Engineer: The target is a thiol-disulfide isomerase and thioredoxin protein from Spirochaetota: MKPVQSYNEITQLIQQNEAVLFYCSAPSCGVCKSLKPKVIELVQSHFPNLPMYYVDIDAIPEARGQLSVYSVPAVLVYFKGKELIREARNFGIMELGAKIDRYYSMIFESAV

The starting antibody Fv, numbered sequentially along each chain, is: VH: QVQLQESGPGLVAPSQSLSITCTVSGFSHGIPGINWVRQPPGKGLEWLGMIGLFGDTDYNSALKSRLSISKDNSKSQVFLKMNSLHTDDTARYYCARQFRGSMGYWGQGTTLTVSS VL: DIVLTQSPASLSASVGETVTITCRASGNIDGWLAWYQQKQGKSPQLLVYYANKLADGVPSRFSGSGSGTQYSLKINSLQPEDFGSYYCQHGDLDGYTFGGGTKLEIK

Predicted complex (target, then binder):
């Protein structure tokens, strides 16, 4: 999962990709560390056309405010430039997968 | 490659319940999104509902109270259940794989006749 | 709740002609429209997805177009195997719906 360096990079990735996932975290978040590999596995197994990026909201304060991310972990998924999925703190991987699948399968072919 | 085959009871009396099975092959990581569609004799196509990769369901709002879709990944099967059958439910029933907001792969269909 | 209206309901044409079938949506569907062919006694087959993308194995004489609420399927130089019924379909997060169909018959 590649880190982003700025909020401007986040806006560029949203414009440049048909779909993109941002995993928002902070270094002190233990739950974020345990959940991150599960999100990676979900996307790698089922959503190969969905690029993933890591957002450290402590390192990028503009991203925290502009994205309104006040709790971590948070997952933001954009499709065709629009934020269509937002999960924070208490979300299940299977629920996240189901929400992603509904939008992803409209744009891409799902992996088999 | 993806293959789909429907199987069902053929003939059912009114007020009874229906169960139709879609057997799916060509998958390695669970059954992908499957739609159910029916076609009465000489008429058009009607979407009934779907079940997603992760087991989420959605239904035609006009039929929702009578429909249930489920699946068993270990058996590679998707099930359509419909209660309180009417003669108007006589149709050919298809399962079809979701593909880019559409239905790219269809089974051959199975006919249900609802008659006394 | 999107409603799709196909026209015409039926159409007669000769081999070699070019025909156009239309599908009107009751609201903006942003190109989320597919076209299917169904030959007598057979399952539907996908022709076009996302308004204008040809499905694998579909001859290039088929084309889809449109935006907003108005969509068309064009068949150039009709072949004998093209006769049958055609359906448009829309899908979104609220579900899927089909148009009423267009029957294409040999003149």
């Amino acid at each position: 999962m590649k880190p982003v360096q700025s909020y401007n990079e986040i806006t560029q990735l949203i414009q440049q990709n048909e779909a993109v996932l941002f995993y928002c975290s902070a270094p002190s978040c233990g739950v974020c560390k345990s959940l991150k590999p599960k999100v990676i596995e979900l996307v790698q197994s089922h959503f190969p056309n969905l690029p993933m990026y890591y957002v450290d909201i402590d390192a990028i304060p503009e991203a925290r405010g502009q994205l309104s991310v006040y709790s971590v972990p948070a997952v933001l998924v954009y499709f065709k430039g629009k934020e269509l999925i937002r999960e924070a703190r208490n979300f299940g991987i299977m629920e996240l997968g189901a929400k992603i699948d509904r939008y992803y399968s409209m744009i891409f072919e799902s992996a088999v | 490659q993806v293959q789909l085959q429907e199987s069902g009871p053929g003939l059912v009396a009114p007020s009874q319940s229906l169960s139709i099975t879609c057997t799916v092959s060509g998958f390695s990581h669970g059954i992908p999104g499957i739609n159910w569609v029916r076609q009465p004799p000489g008429k058009g196509l009607e979407w009934l509902g779907m079940i997603g990769l992760f087991g989420d369901t959605d239904y035609n709002s006009a039929l929702k109270s009578r429909l249930s879709i489920s699946k068993d990944n270990s058996k590679s099967q998707v099930f359509l259940k419909m209660n309180s059958l009417h003669t108007d439910d006589t149709a050919r029933y298809y399962c079809a794989r979701q593909f880019r907001g559409s239905m790219g792969y269809w089974g051959q269909g199975t006919t249900l006749t609802v008659s006394s | 709740d999107i409603v799709l209206t196909q026209s015409p309901a039926s159409l007669s044409a000769s081999v070699g002609e070019t025909v156009t079938i239309t599908c009107r949506a009751s609201g903006n569907i942003d190109g989320w429209l597919a076209w299917y062919q169904q030959k007598q006694g057979k399952s539907p087959q996908l022709l076009v997805y996302y308004a204008n993308k040809l499905a694998d194995g579909v001859p290039s004489r088929f084309s889809g177009s449109g935006s907003g609420t108005q969509y068309s399927l064009k068949i150039n130089s009709l072949q004998p195997e093209d006769f049958g019924s055609y359906y448009c379909q829309h899908g979104d997060l609220d579900g899927y719906t089909f148009g009423g169909g267009t029957k294409l018959e040999i003149k």

Analyst: All structures and binding outcomes here are computed, not measured.

Engineer: What does HC Phe54Met do?

Analyst: In CDR-H2, Phe54 nestles among the target's Leu42, His46, Phe47, Met94, Gly97, Ala98 and Asp101. The predicted effect is strongly negative, and no reliable binding pose emerges. Methionine is hydrophobic too, but its flexible chain probably cannot fill this largely helical pocket as the flat ring does.

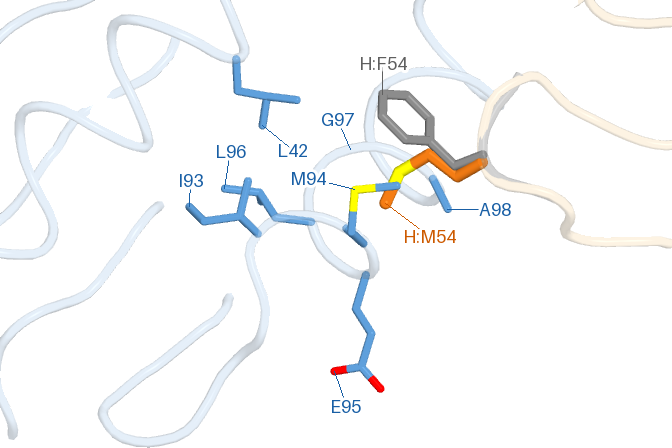
HC Phe54Met near target Leu42, Met94 and Ala98, with the old side chain gray, the new one orange and target residues blue. These views use one predicted model apiece and draw its polar contacts as dashes; the text follows the consensus of the predictions, so the two can differ.

Engineer: How about LC Trp32Ser?

Analyst: This CDR-L1 tryptophan rests on the target's Met106 and Ile107. Predicted binding is essentially unchanged, so the baseline stays. Serine makes no lasting contact, but LC Tyr50 leaves target Lys80 to pack on Met106 and hydrogen-bond to the backbone there and at Ile107, which may compensate. HC Gln98 loses its hydrogen bond to target Ser105.

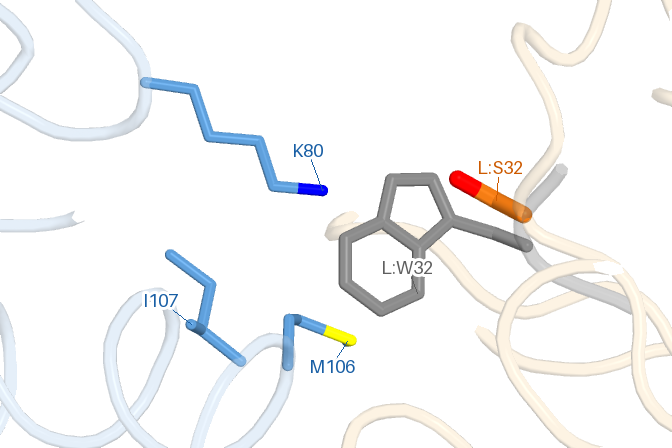
LC Trp32Ser with target Lys80, Met106 and Ile107.

Engineer: What happens with HC Arg97His?

Analyst: From CDR-H3, Arg97 forms a salt bridge with target Glu109 and a hydrogen bond to the backbone of Ser110. The change is computed to be unfavorable, and the antibody's placement becomes uncertain. Histidine is shorter and mostly uncharged, so it likely cannot hold the target's tail in the same way.

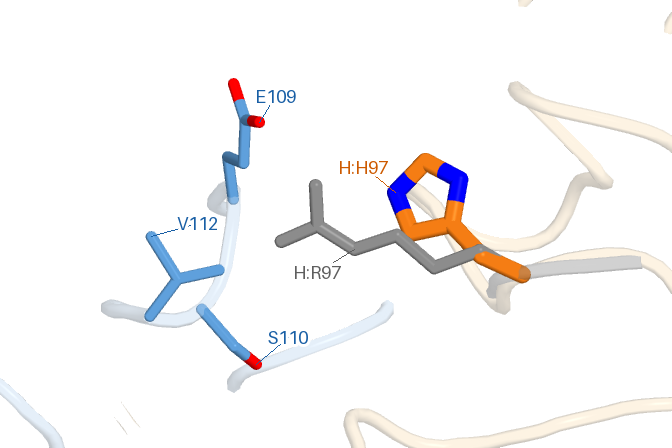
HC Arg97His with target Glu109, Ser110 and Val112.

Engineer: And HC Phe27Arg?

Analyst: Phe27, in CDR-H1, lies against Val112, the target's C-terminal residue. This design is a poorer predicted binder, with no dependable pose. A charged side chain may be a bad partner for valine, or the ring may help support its own loop.

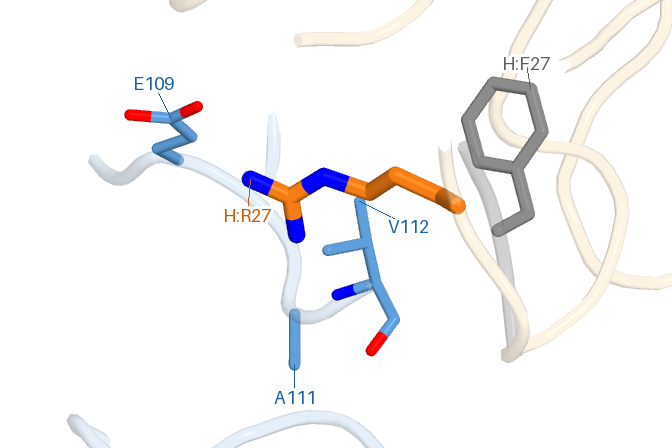
HC Phe27Arg with target Glu109, Ala111 and Val112.

Engineer: What about HC Arg97Gly?

Analyst: It replaces the arginine that holds target Glu109 and Ser110. Predicted binding is sharply reduced, more than with histidine, and the pose is unresolved. Both replacements give up arginine's charge and reach, and glycine may also leave a cavity and loosen the base of CDR-H3.

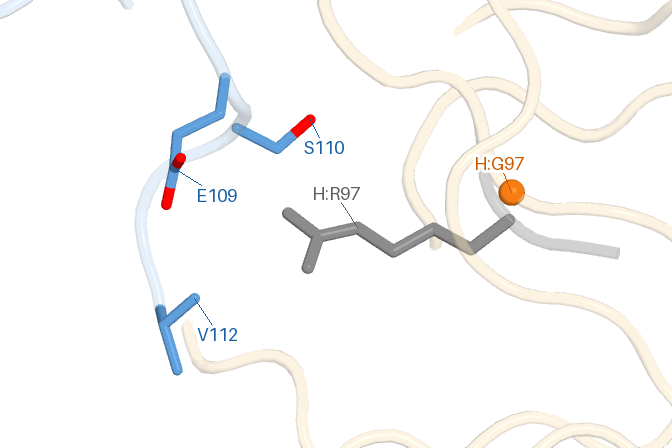
HC Arg97Gly with target Glu109, Ser110 and Val112.

Engineer: How does HC Phe54Gln fare?

Analyst: The original ring sits in the target pocket around Leu42, Phe47 and Met94. Glutamine is predicted to be highly deleterious, and no trustworthy complex forms. Besides lacking the ring's shape, its polar amide would probably find few hydrogen-bond partners there.

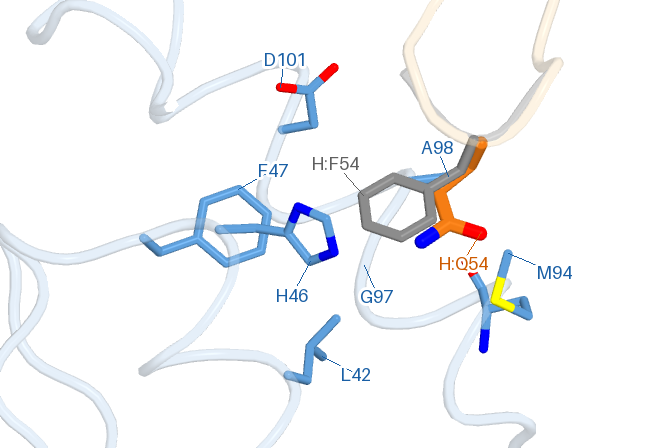
HC Phe54Gln with target Leu42, His46, Phe47 and Met94.

Engineer: What does HC Asp56Glu do?

Analyst: Asp56, in CDR-H2, sits near the similarly charged target Asp101. Predicted binding is improved, and this design becomes the baseline. Glutamate is still near that negative charge, but now packs against target Ala98, Asp101 and Arg102. Its extra methylene seems to supply the reach to the helix, outweighing the loss of the hydrogen bond from HC Gln98 to target Ser105.

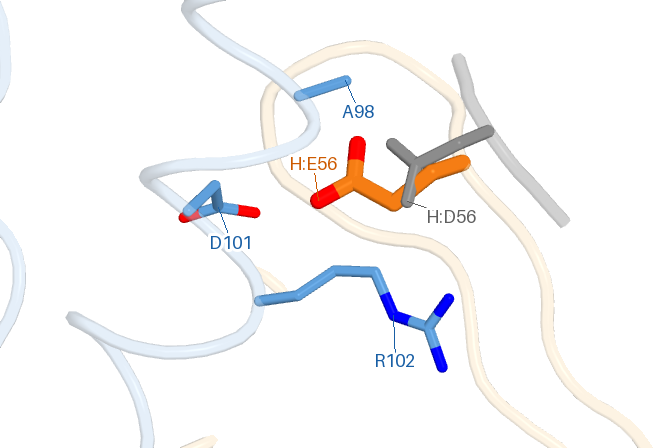
HC Asp56Glu with target Ala98, Asp101 and Arg102.

Engineer: With Glu56 in place, what about HC Phe54Trp?

Analyst: Phenylalanine fits between the target's Leu42 and His46 on one helix and Met94, Gly97 and Ala98 on another. The change is computed to be very unfavorable, leaving the binding mode in doubt. Aromatic character alone appears insufficient, and the larger double ring may not fit.

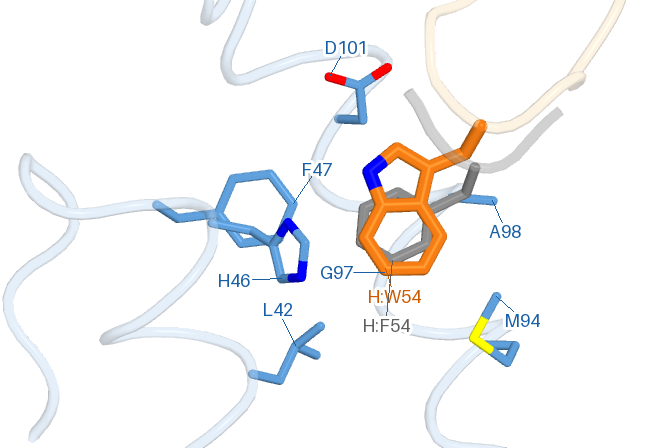
HC Phe54Trp with target Leu42, His46, Met94, Gly97 and Ala98.

Engineer: And HC Phe54Glu?

Analyst: The ring's surroundings are mostly nonpolar, though they include target Asp101. Here the predicted effect is heavily negative, with no convincing pose. Glutamate would likely lose the ring's packing while burying a charge near another acid.

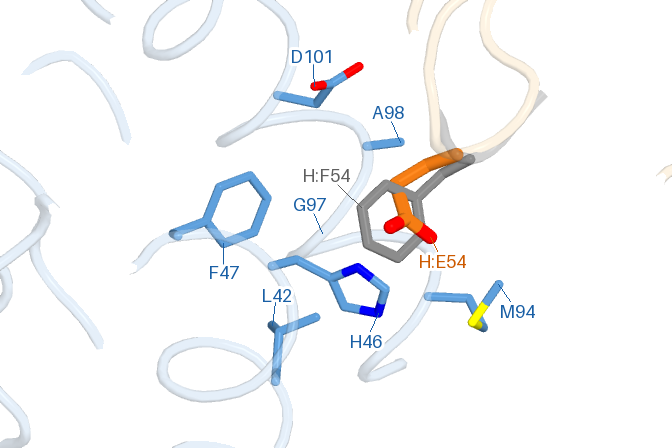
HC Phe54Glu with target Leu42, Phe47, Met94 and Asp101.

Engineer: What comes of HC Gly52Val?

Analyst: Gly52, in CDR-H2, only grazes target Asp101. The design is a much poorer predicted binder than the baseline and has no settled placement. So faint a contact does not explain that. Possibly valine, which branches right next to the backbone, distorts the loop carrying HC Phe54.

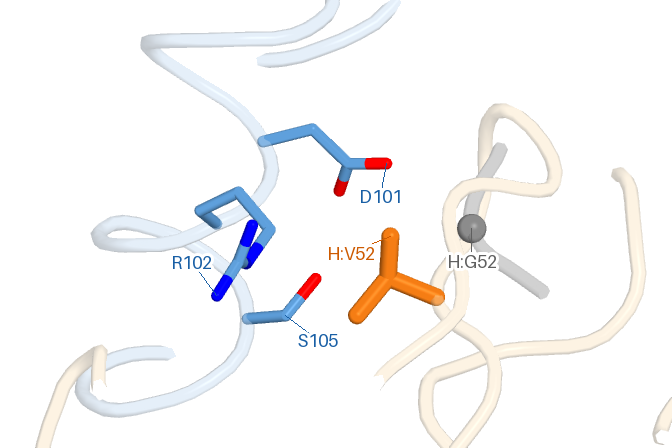
HC Gly52Val with target Asp101, Arg102 and Ser105.

Engineer: How about HC Gly101Tyr?

Analyst: This CDR-H3 glycine makes backbone-to-backbone hydrogen bonds with the target's Ser105 and Met106. Predicted binding is greatly reduced, and the complex cannot be placed with confidence. Those bonds need a close approach, which a bulky ring plausibly blocks.

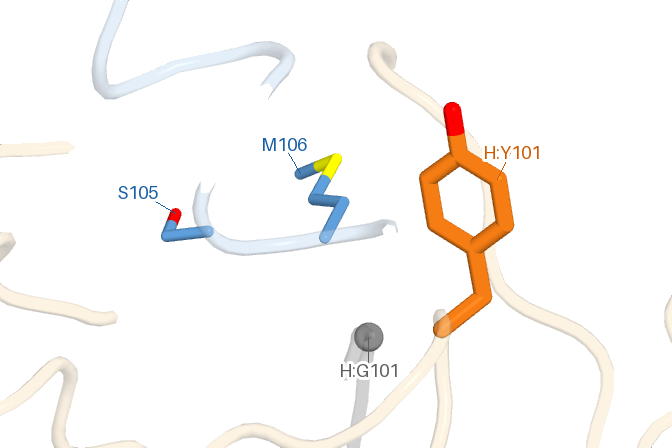
HC Gly101Tyr with target Ser105 and Met106.

Engineer: What does HC Phe54Ile do?

Analyst: It swaps out the ring that touches target His46, Phe47, Met94 and their neighbors. Isoleucine is predicted to be severely deleterious, again without a credible pose. Taken with the other replacements, this suggests that the pocket selects for phenylalanine's size and flatness, beyond simple hydrophobicity.

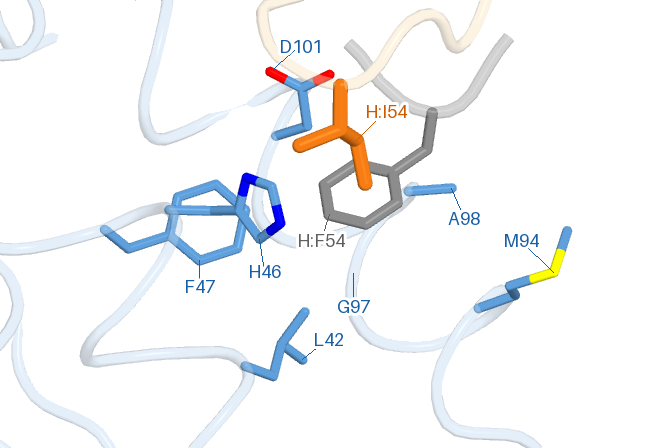
HC Phe54Ile with target Leu42, His46, Phe47 and Met94.

Engineer: What about HC Arg100Lys?

Analyst: Arg100, in CDR-H3, pairs its backbone with that of target Ser105, hydrogen-bonds to the backbone of Ile107 and leans on Phe108. The predicted effect is positive, so Lys100 joins Glu56 in the baseline. Lysine keeps the Ser105 bond and Phe108 contact, drops the Ile107 bond and adds packing on target Glu109. HC Val2 loses touch with target Val112. The slimmer positive side chain may sit more comfortably along this acidic tail, though no new salt bridge appears.

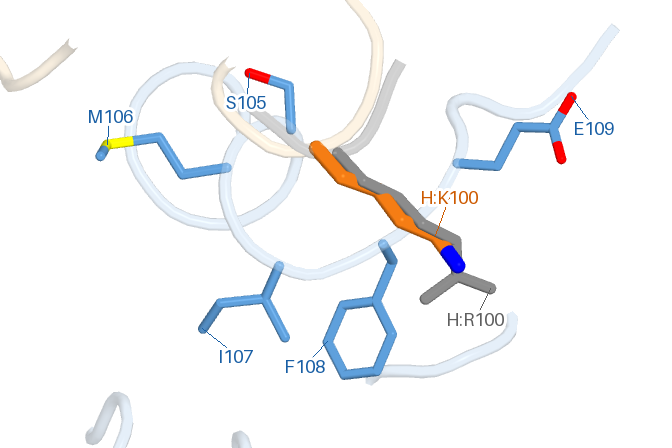
HC Arg100Lys with target Ser105, Ile107, Phe108 and Glu109.

Engineer: And HC Gly52Arg?

Analyst: The glycine just brushes target Asp101. Arginine is predicted to be strongly beneficial and is carried into the baseline. It packs against target Arg102, despite their like charges. Elsewhere, HC His29 gains packing on target Ser45 and a backbone hydrogen bond to His46, while HC Leu53 meets target Phe47. HC Ser28 and His29 lose their hydrogen bonds to target Val112, and HC Leu53 loses its bond to target Asp101.

Unlike valine, arginine is unbranched near the backbone, so it may extend outward without straining the loop. The nearby HC Glu56 and Asp58 could offset its charge, and some of the gain may come from the shifted loop contacts.

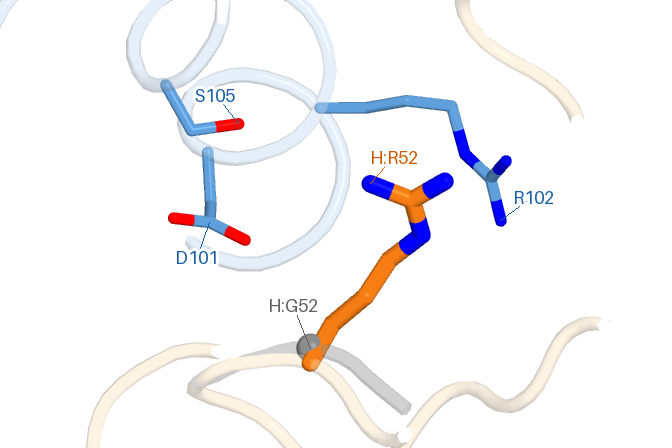
HC Gly52Arg with target Asp101, Arg102 and Ser105.

Engineer: What happens with HC Ser28Tyr?

Analyst: In the current baseline, this CDR-H1 serine has only a glancing contact with target Val112. The change is predicted to be neutral and is not kept. Tyrosine scarcely reaches Val112 either, which suggests the position now lies at the margin of the interface.

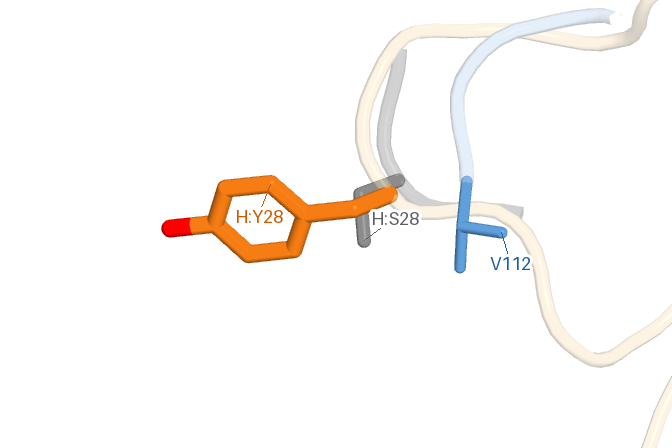
HC Ser28Tyr with target Val112.

Engineer: Which design comes out best overall?

Analyst: The one combining HC Gly52Arg, Asp56Glu and Arg100Lys is a far better predicted binder than the start, with a confidently modelled interface. Its sequence is: VH: QVQLQESGPGLVAPSQSLSITCTVSGFSHGIPGINWVRQPPGKGLEWLGMIRLFGETDYNSALKSRLSISKDNSKSQVFLKMNSLHTDDTARYYCARQFKGSMGYWGQGTTLTVSS VL: DIVLTQSPASLSASVGETVTITCRASGNIDGWLAWYQQKQGKSPQLLVYYANKLADGVPSRFSGSGSGTQYSLKINSLQPEDFGSYYCQHGDLDGYTFGGGTKLEIK

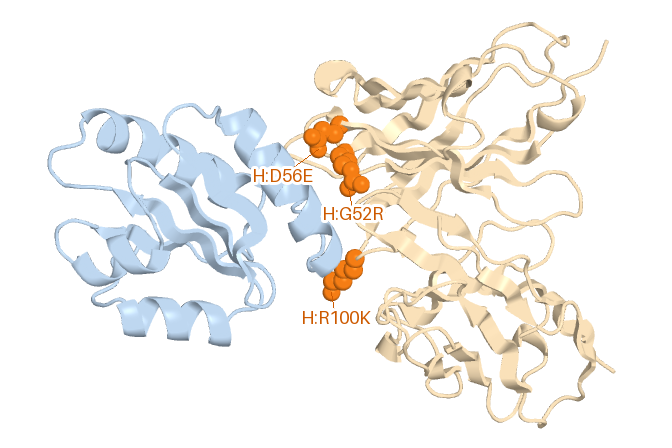
The whole final complex, with the target pale blue, the binder pale orange and the side chains that differ from the start as orange spheres.

Engineer: So what does this target want from a binder?

Analyst: The predictions favor phenylalanine at HC 54, filling the target pocket formed by Leu42, His46, Phe47, Met94, Gly97 and Ala98, with HC Leu53 alongside. Flexible, branched, polar, acidic and larger aromatic replacements all fare badly.

Around target Arg102, they favor long charged side chains. In the final model, HC Arg52 packs against it, HC Glu56 and Asp58 form salt bridges with it, and LC Leu93 adds packing and a backbone hydrogen bond. Nearby like charges need not rule out a change, since both Glu56 and Arg52 improve predicted binding in spite of them.

Along the target's tail, the predictions favor arginine at HC 97 for Glu109 and Ser110, lysine over arginine at HC 100, and glycine at HC 101, where the backbone comes close to target Ser105. HC Ser28 and LC Trp32 each tolerate the one replacement tried. The changes to avoid are replacing HC Phe54, shortening HC Arg97, and putting valine at HC 52, tyrosine at HC 101 or arginine at HC 27.